Mutating a minibinder against a TlpA family protein disulfide reductase

The target is a TlpA family protein disulfide reductase from Salibacterium salarium.

Target sequence: MPLKLKSEMPNIPDTQNWYNDRITKNDLIGEKPALVQFWSISCDLCKQAIPKVNKLCEELKDTITTLSVHMPRSAKDQDIEKVKKTAHKLGIKQPIFIDNNHHLTDAFQNEYVPTYFIFDKDGKLYYVQSGGGGIRLLRKKIHRVLWEQEN

Starting binder sequence: SIFSPEEREEILEDFRELYRSLLEMEPSPPYYEGYPPPEPPRPFTPEELEIFFELYFRFLEIFGRENESMIILRLYYYFRRYGPEYVRRLLQ

All structures and binding changes described here are computed predictions, not measurements.

1. The first candidate carries E17G, P27E and E68Q, and is expected to be a far weaker binder than the starting design, which remains the template for further mutations. In the template, binder E17 lies against target G134, R136 and L137, the backbone of binder P27 hydrogen-bonds to target R73, and binder E68 pairs with target K141. The candidate cannot be placed reliably on the target, so which change matters most is unclear.

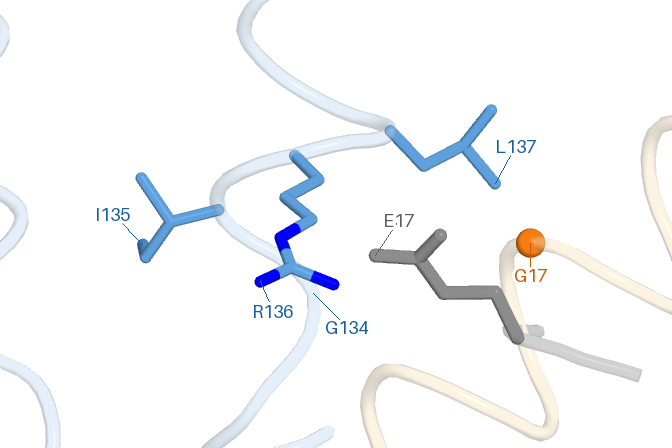
E17G beside target G134, I135, R136 and L137, with the old side chain gray, the new residue orange and the target blue. In every panel, a dashed line is a polar contact in that particular model; only those that persist from model to model count as bonds in the text.

2. Together, L22F, E26F and E68L are predicted to impair binding severely. Binder L22 only grazes target S130, but loop residue E26 rests on target C43 and L45 and forms a salt bridge with R73. Phenylalanine cannot supply that charge, nor can leucine at binder position 68. These losses may explain why no dependable complex emerges.

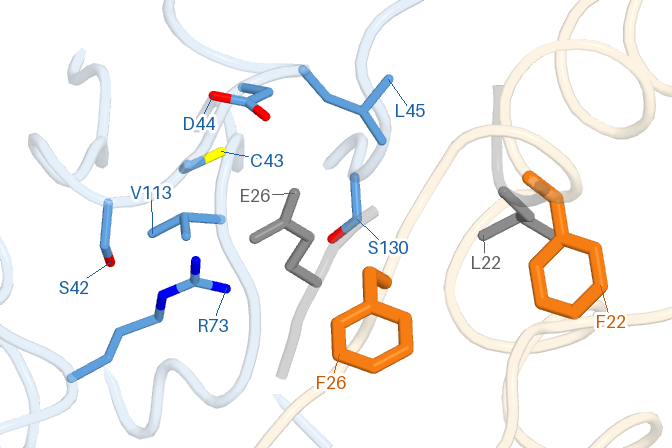
E26F and L22F near target C43, L45, R73 and S130.

3. The combination S28G, E68A and M70Y outperforms the template in silico and replaces it. In the binder's third helix, M70 touches only target P2, whereas the larger tyrosine also reaches K4, L5 and V128. Binder G28 keeps its backbone hydrogen bond to target E111, and its flexibility may help neighboring P29 settle onto target M71 and H102. The gain comes despite lost salt bridges to target K140 and K141.

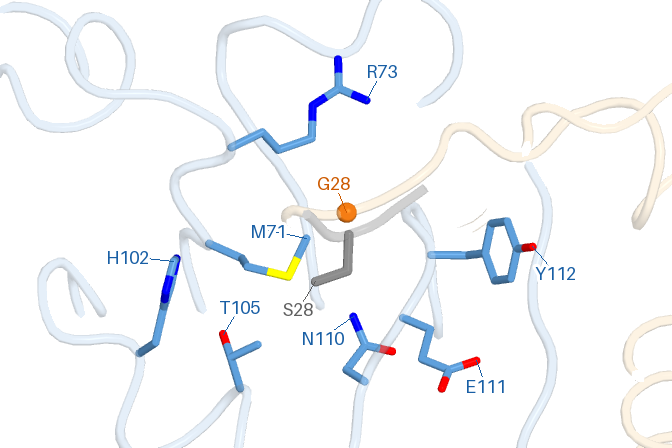
S28G among target M71, H102, E111 and Y112.

4. A candidate with E17K, E26K and P29V underperforms badly in silico and has no reliable bound position. The two binder glutamates pair with target R136 and R73, respectively, so lysines probably turn attraction into repulsion. Valine also removes the proline ring that lies against target M71, R73 and H102.

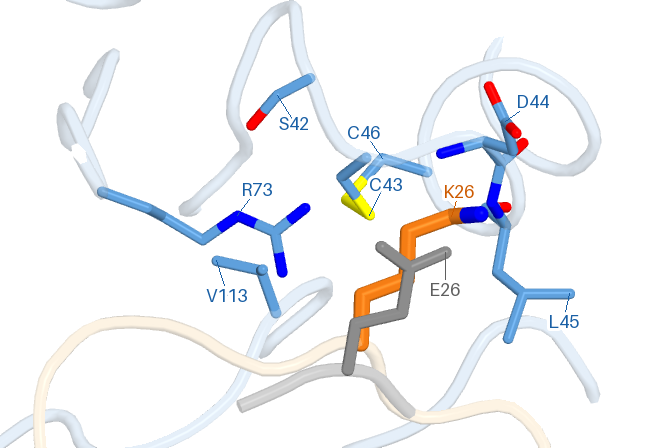
E26K, overlaid on the template's pose, near target C43, D44, L45 and R73.

5. Introducing E17S, E26Y and Y70M is predicted to impair binding greatly, leaving the binder's placement uncertain. Neither serine nor tyrosine can preserve the salt bridges to target R136 and R73, while methionine gives up the ring that covers target P2, K4, L5 and V128.

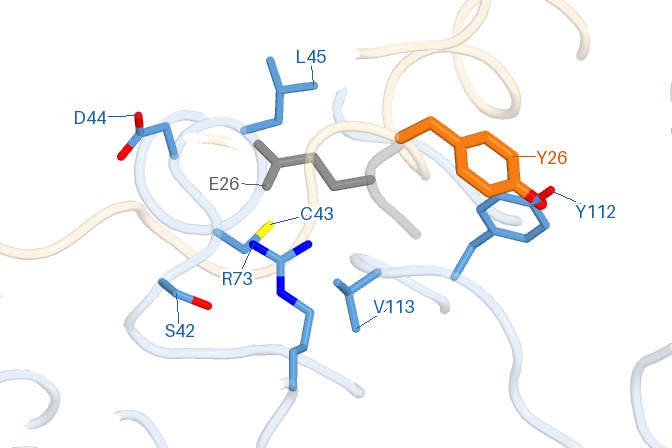
E26Y, overlaid on the template's pose, near target C43, L45, R73 and V113.

6. With S21T, P27Y and E39W, the candidate is expected to be a much weaker binder. Binder S21 hydrogen-bonds to the target backbone at S130 and G133, where an extra methyl group may not fit. Binder P27 and E39 both contact target Y112, and bulky aromatics could distort their loop. Without a credible complex, these remain guesses.

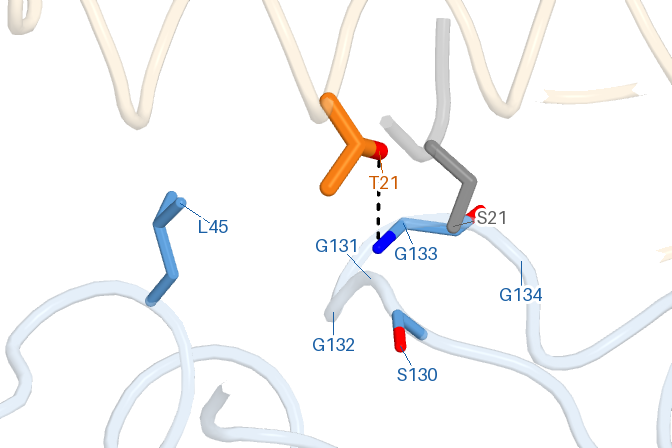
S21T beside target L45 and the stretch from S130 to G134.

7. The mutations E13R, M25D and R74A are predicted to impair binding sharply, and no trustworthy pose results. Binder E13 has no lasting contact, and R74 leans on target M1. Binder M25 lies against target Y112, an aromatic surface that probably suits methionine better than a short, charged aspartate.

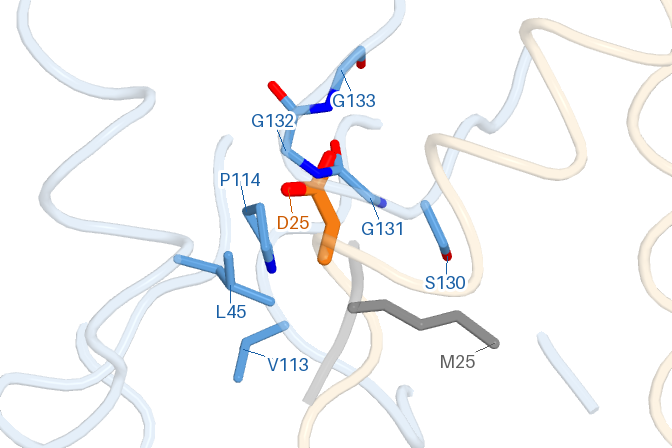
M25D, overlaid on the template's pose, near target V113, P114 and S130.

8. Combining Y70I, R74E and E85D leaves predicted binding essentially unchanged, and the template is kept. Binder I70 holds target L5 and V128 but releases P2 and K4. Binder position 74 still touches target M1 despite the charge reversal, and position 85 stays outside the interface. New contacts with target E111 and Y112 may offset the losses.

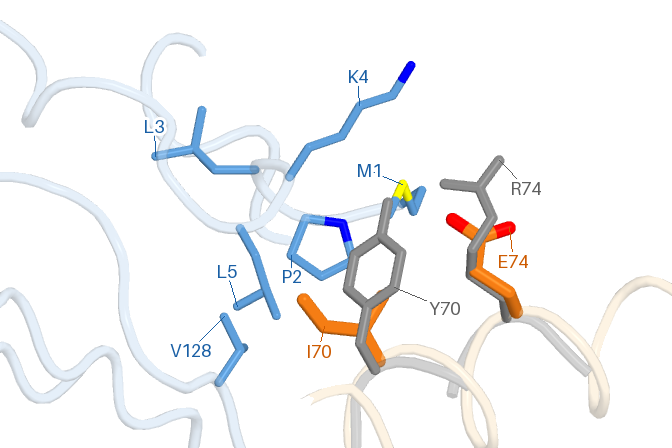
Y70I and R74E beside target M1 to L5 and V128.

9. The candidate bearing E17D, M25E and R74L underperforms by a wide margin in silico, with no convincing bound arrangement. Aspartate keeps the charge that pairs with target R136 but shortens its reach, and leucine replaces the arginine beside target M1. An acid again displaces binder M25, plausibly spoiling its fit against target Y112.

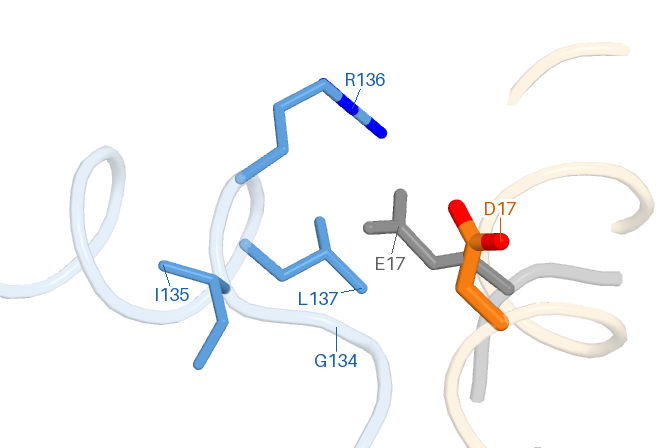
E17D, overlaid on the template's pose, beside target G134 to L137.

10. The set E17I, M25E and P27E is expected to give a far weaker binder, whose position is unresolved. Isoleucine cannot pair with target R136. In the binder loop, glutamates replace nonpolar residues that touch target Y112, and they may also repel E26 between them.

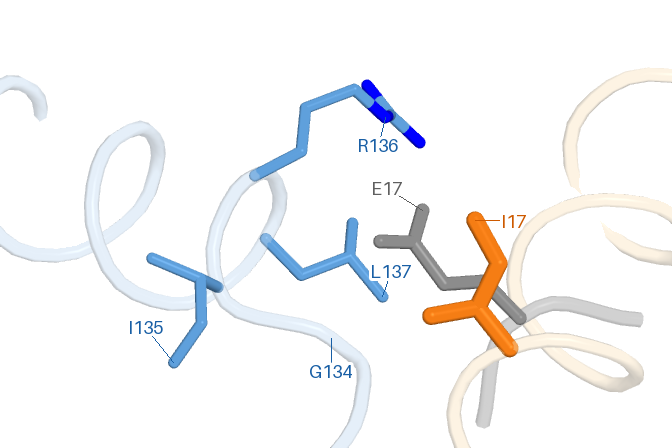
E17I, overlaid on the template's pose, beside target G134 to L137.

11. Adding E13Q, E17P and G28V is predicted to impair binding. Binder position 13 remains free, while P17 loses target G134, R136 and L137 and may disturb the first helix. Binder V28 adds packing, but P29 leaves target M71 and H102, suggesting crowding. The modelled complex survives, so E17 is not indispensable for docking.

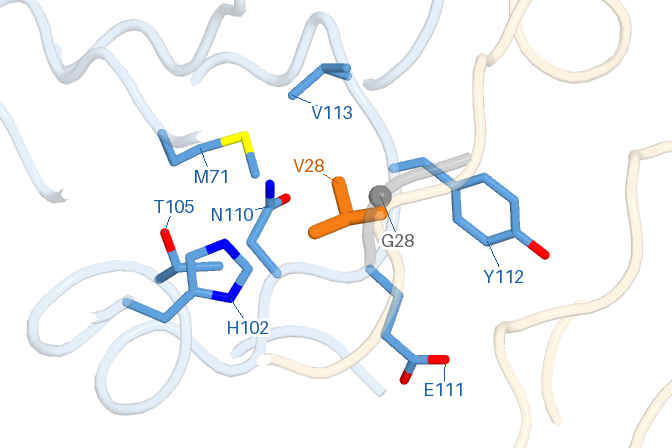
G28V among target M71, E111, Y112 and V113.

12. The mutations P38S, E66P and R74Y are predicted to improve binding, and this candidate becomes the template. Binder Y74 stays against target M1 and adds a hydrogen bond to E111, while binder E10 regains its salt bridge with target K140. These gains may outweigh the loss of binder P38's packing against target E111 and Y112. Binder P66 makes no persistent contact.

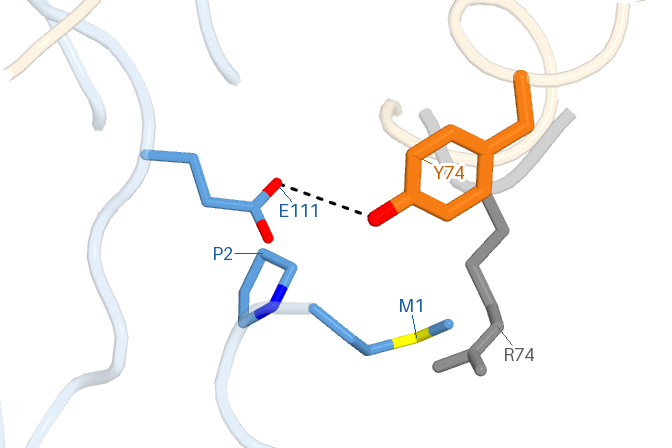
R74Y beside target M1, P2 and E111.

13. A candidate with E24G, P66E and Y74R is expected to be a stronger binder and is the next template. Two mutations are reversions, leaving only P38S from the previous step. Binder E66 now touches target L5, and R74 forms a salt bridge with target E111 in place of tyrosine's hydrogen bond. Binder G24 gives up target L45 but keeps the backbone hydrogen bond to G132, which needs no side chain.

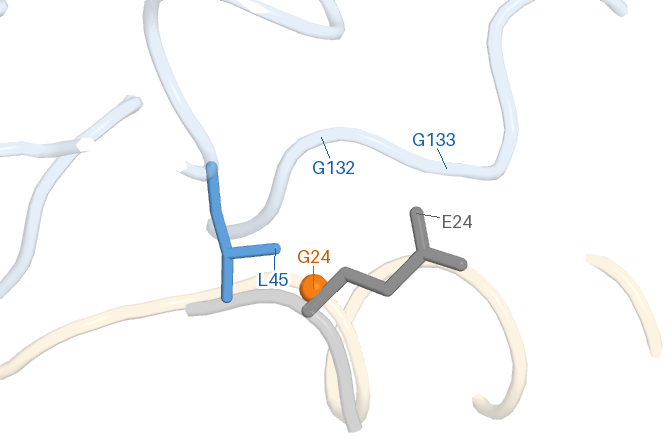
E24G beside target L45, G132 and G133.

14. The combination G24M, E26K and P27G underperforms heavily in silico and yields no reliable complex. Binder E26 accepts hydrogen bonds from the backbone of target D44 and L45 and pairs with R73, and lysine can do neither. Added bulk at binder position 24 and lost rigidity at 27 may compound the damage.

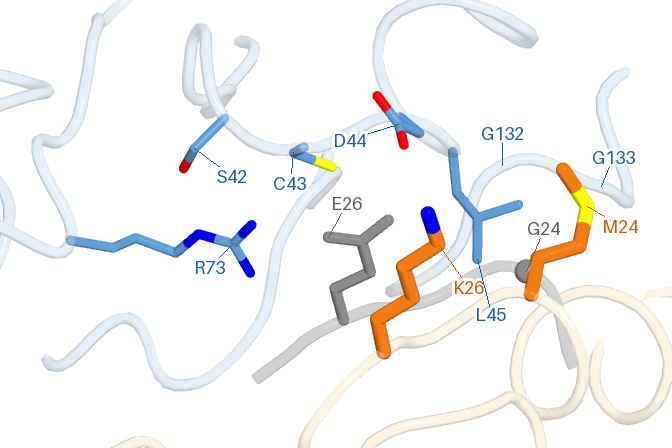
E26K and G24M, overlaid on the template's pose, near target D44, L45, R73 and G132.

15. With E13D, L22M and Y31N, the candidate outperforms the template in silico, and all three mutations are carried forward. Binder position 13 stays free, and 22 still only brushes target S130. Binder N31 abandons tyrosine's contacts with target T105, Q109 and N110, while binder Y35 shifts its hydrogen bond from target E111 to Y112 and packs against that ring. The contacts do not clearly explain the gain.

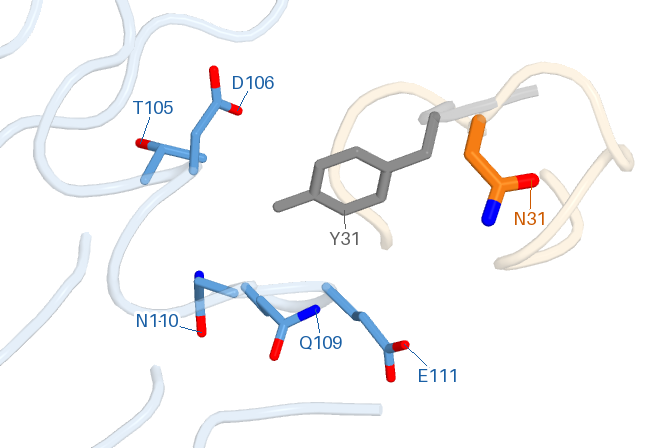
Y31N near target T105, Q109, N110 and E111.

16. Introducing E10A, E17I and E26K is predicted to impair binding drastically, with no well-defined pose. Binder E10 has no lasting contact in this template, and E17 rests on target R136 and L137. The likeliest cause is again a positive charge at binder position 26 facing target R73, although that mutation is never tested alone.

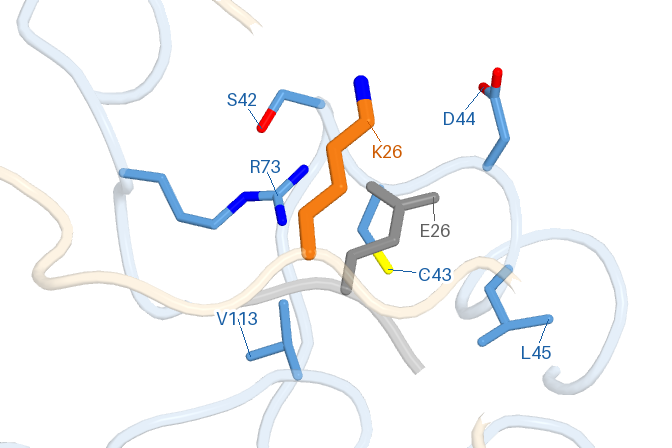
E26K near target C43, D44, L45, R73 and V113.

17. The candidate carrying L18F, G24S and E66D is expected to be a much weaker binder. Binder F18 keeps target L137 but trades Q129 for Y127, and binder D14 slips off target L137, so the larger ring may displace the first helix. Binder D66 scarcely reaches target L5, while S24 adds hydrogen bonds to target G132 and G133. These modest shifts do not account for so large a drop.

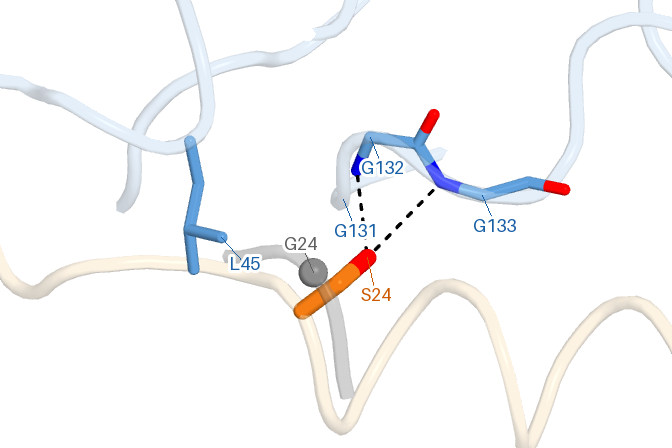
G24S beside target L45, G131, G132 and G133.

The best design overall is candidate 15, which is predicted to bind far more strongly than the starting design. It carries E13D, L22M, E24G, S28G, Y31N, P38S, E68A and M70Y.

Final binder sequence: SIFSPEEREEILDDFRELYRSMLGMEPGPPNYEGYPPSEPPRPFTPEELEIFFELYFRFLEIFGRENASYIILRLYYYFRRYGPEYVRRLLQ

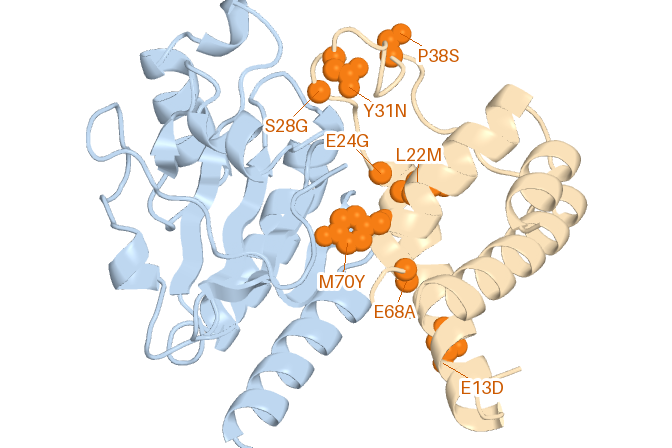
The final complex, with the target pale blue, the binder pale orange and side chains that differ from the start as orange spheres.

Because the mutations come in groups, each position's role is an inference. The predictions favor a binder loop with nonpolar M25 and P27 against target Y112, and a glutamate at 26 that meets target R73 and the backbone of D44 and L45. Glycine suits the flanking binder positions 24 and 28, which bond through their backbones.

In the binder's first helix, the favored pattern is acidic D14 near target K140, E17 and L18 against target L137, and a small serine at 21 beside the target's glycine-rich loop. In the third helix, binder position 70 suits tyrosine or isoleucine reaching target L5 and V128, and position 74 suits arginine or tyrosine reaching target E111.

The predictions argue most strongly against replacing binder E26 with lysine or an aromatic residue, putting an acid at 25, or giving up P27. Every candidate with one of those changes loses its reliable modelled pose.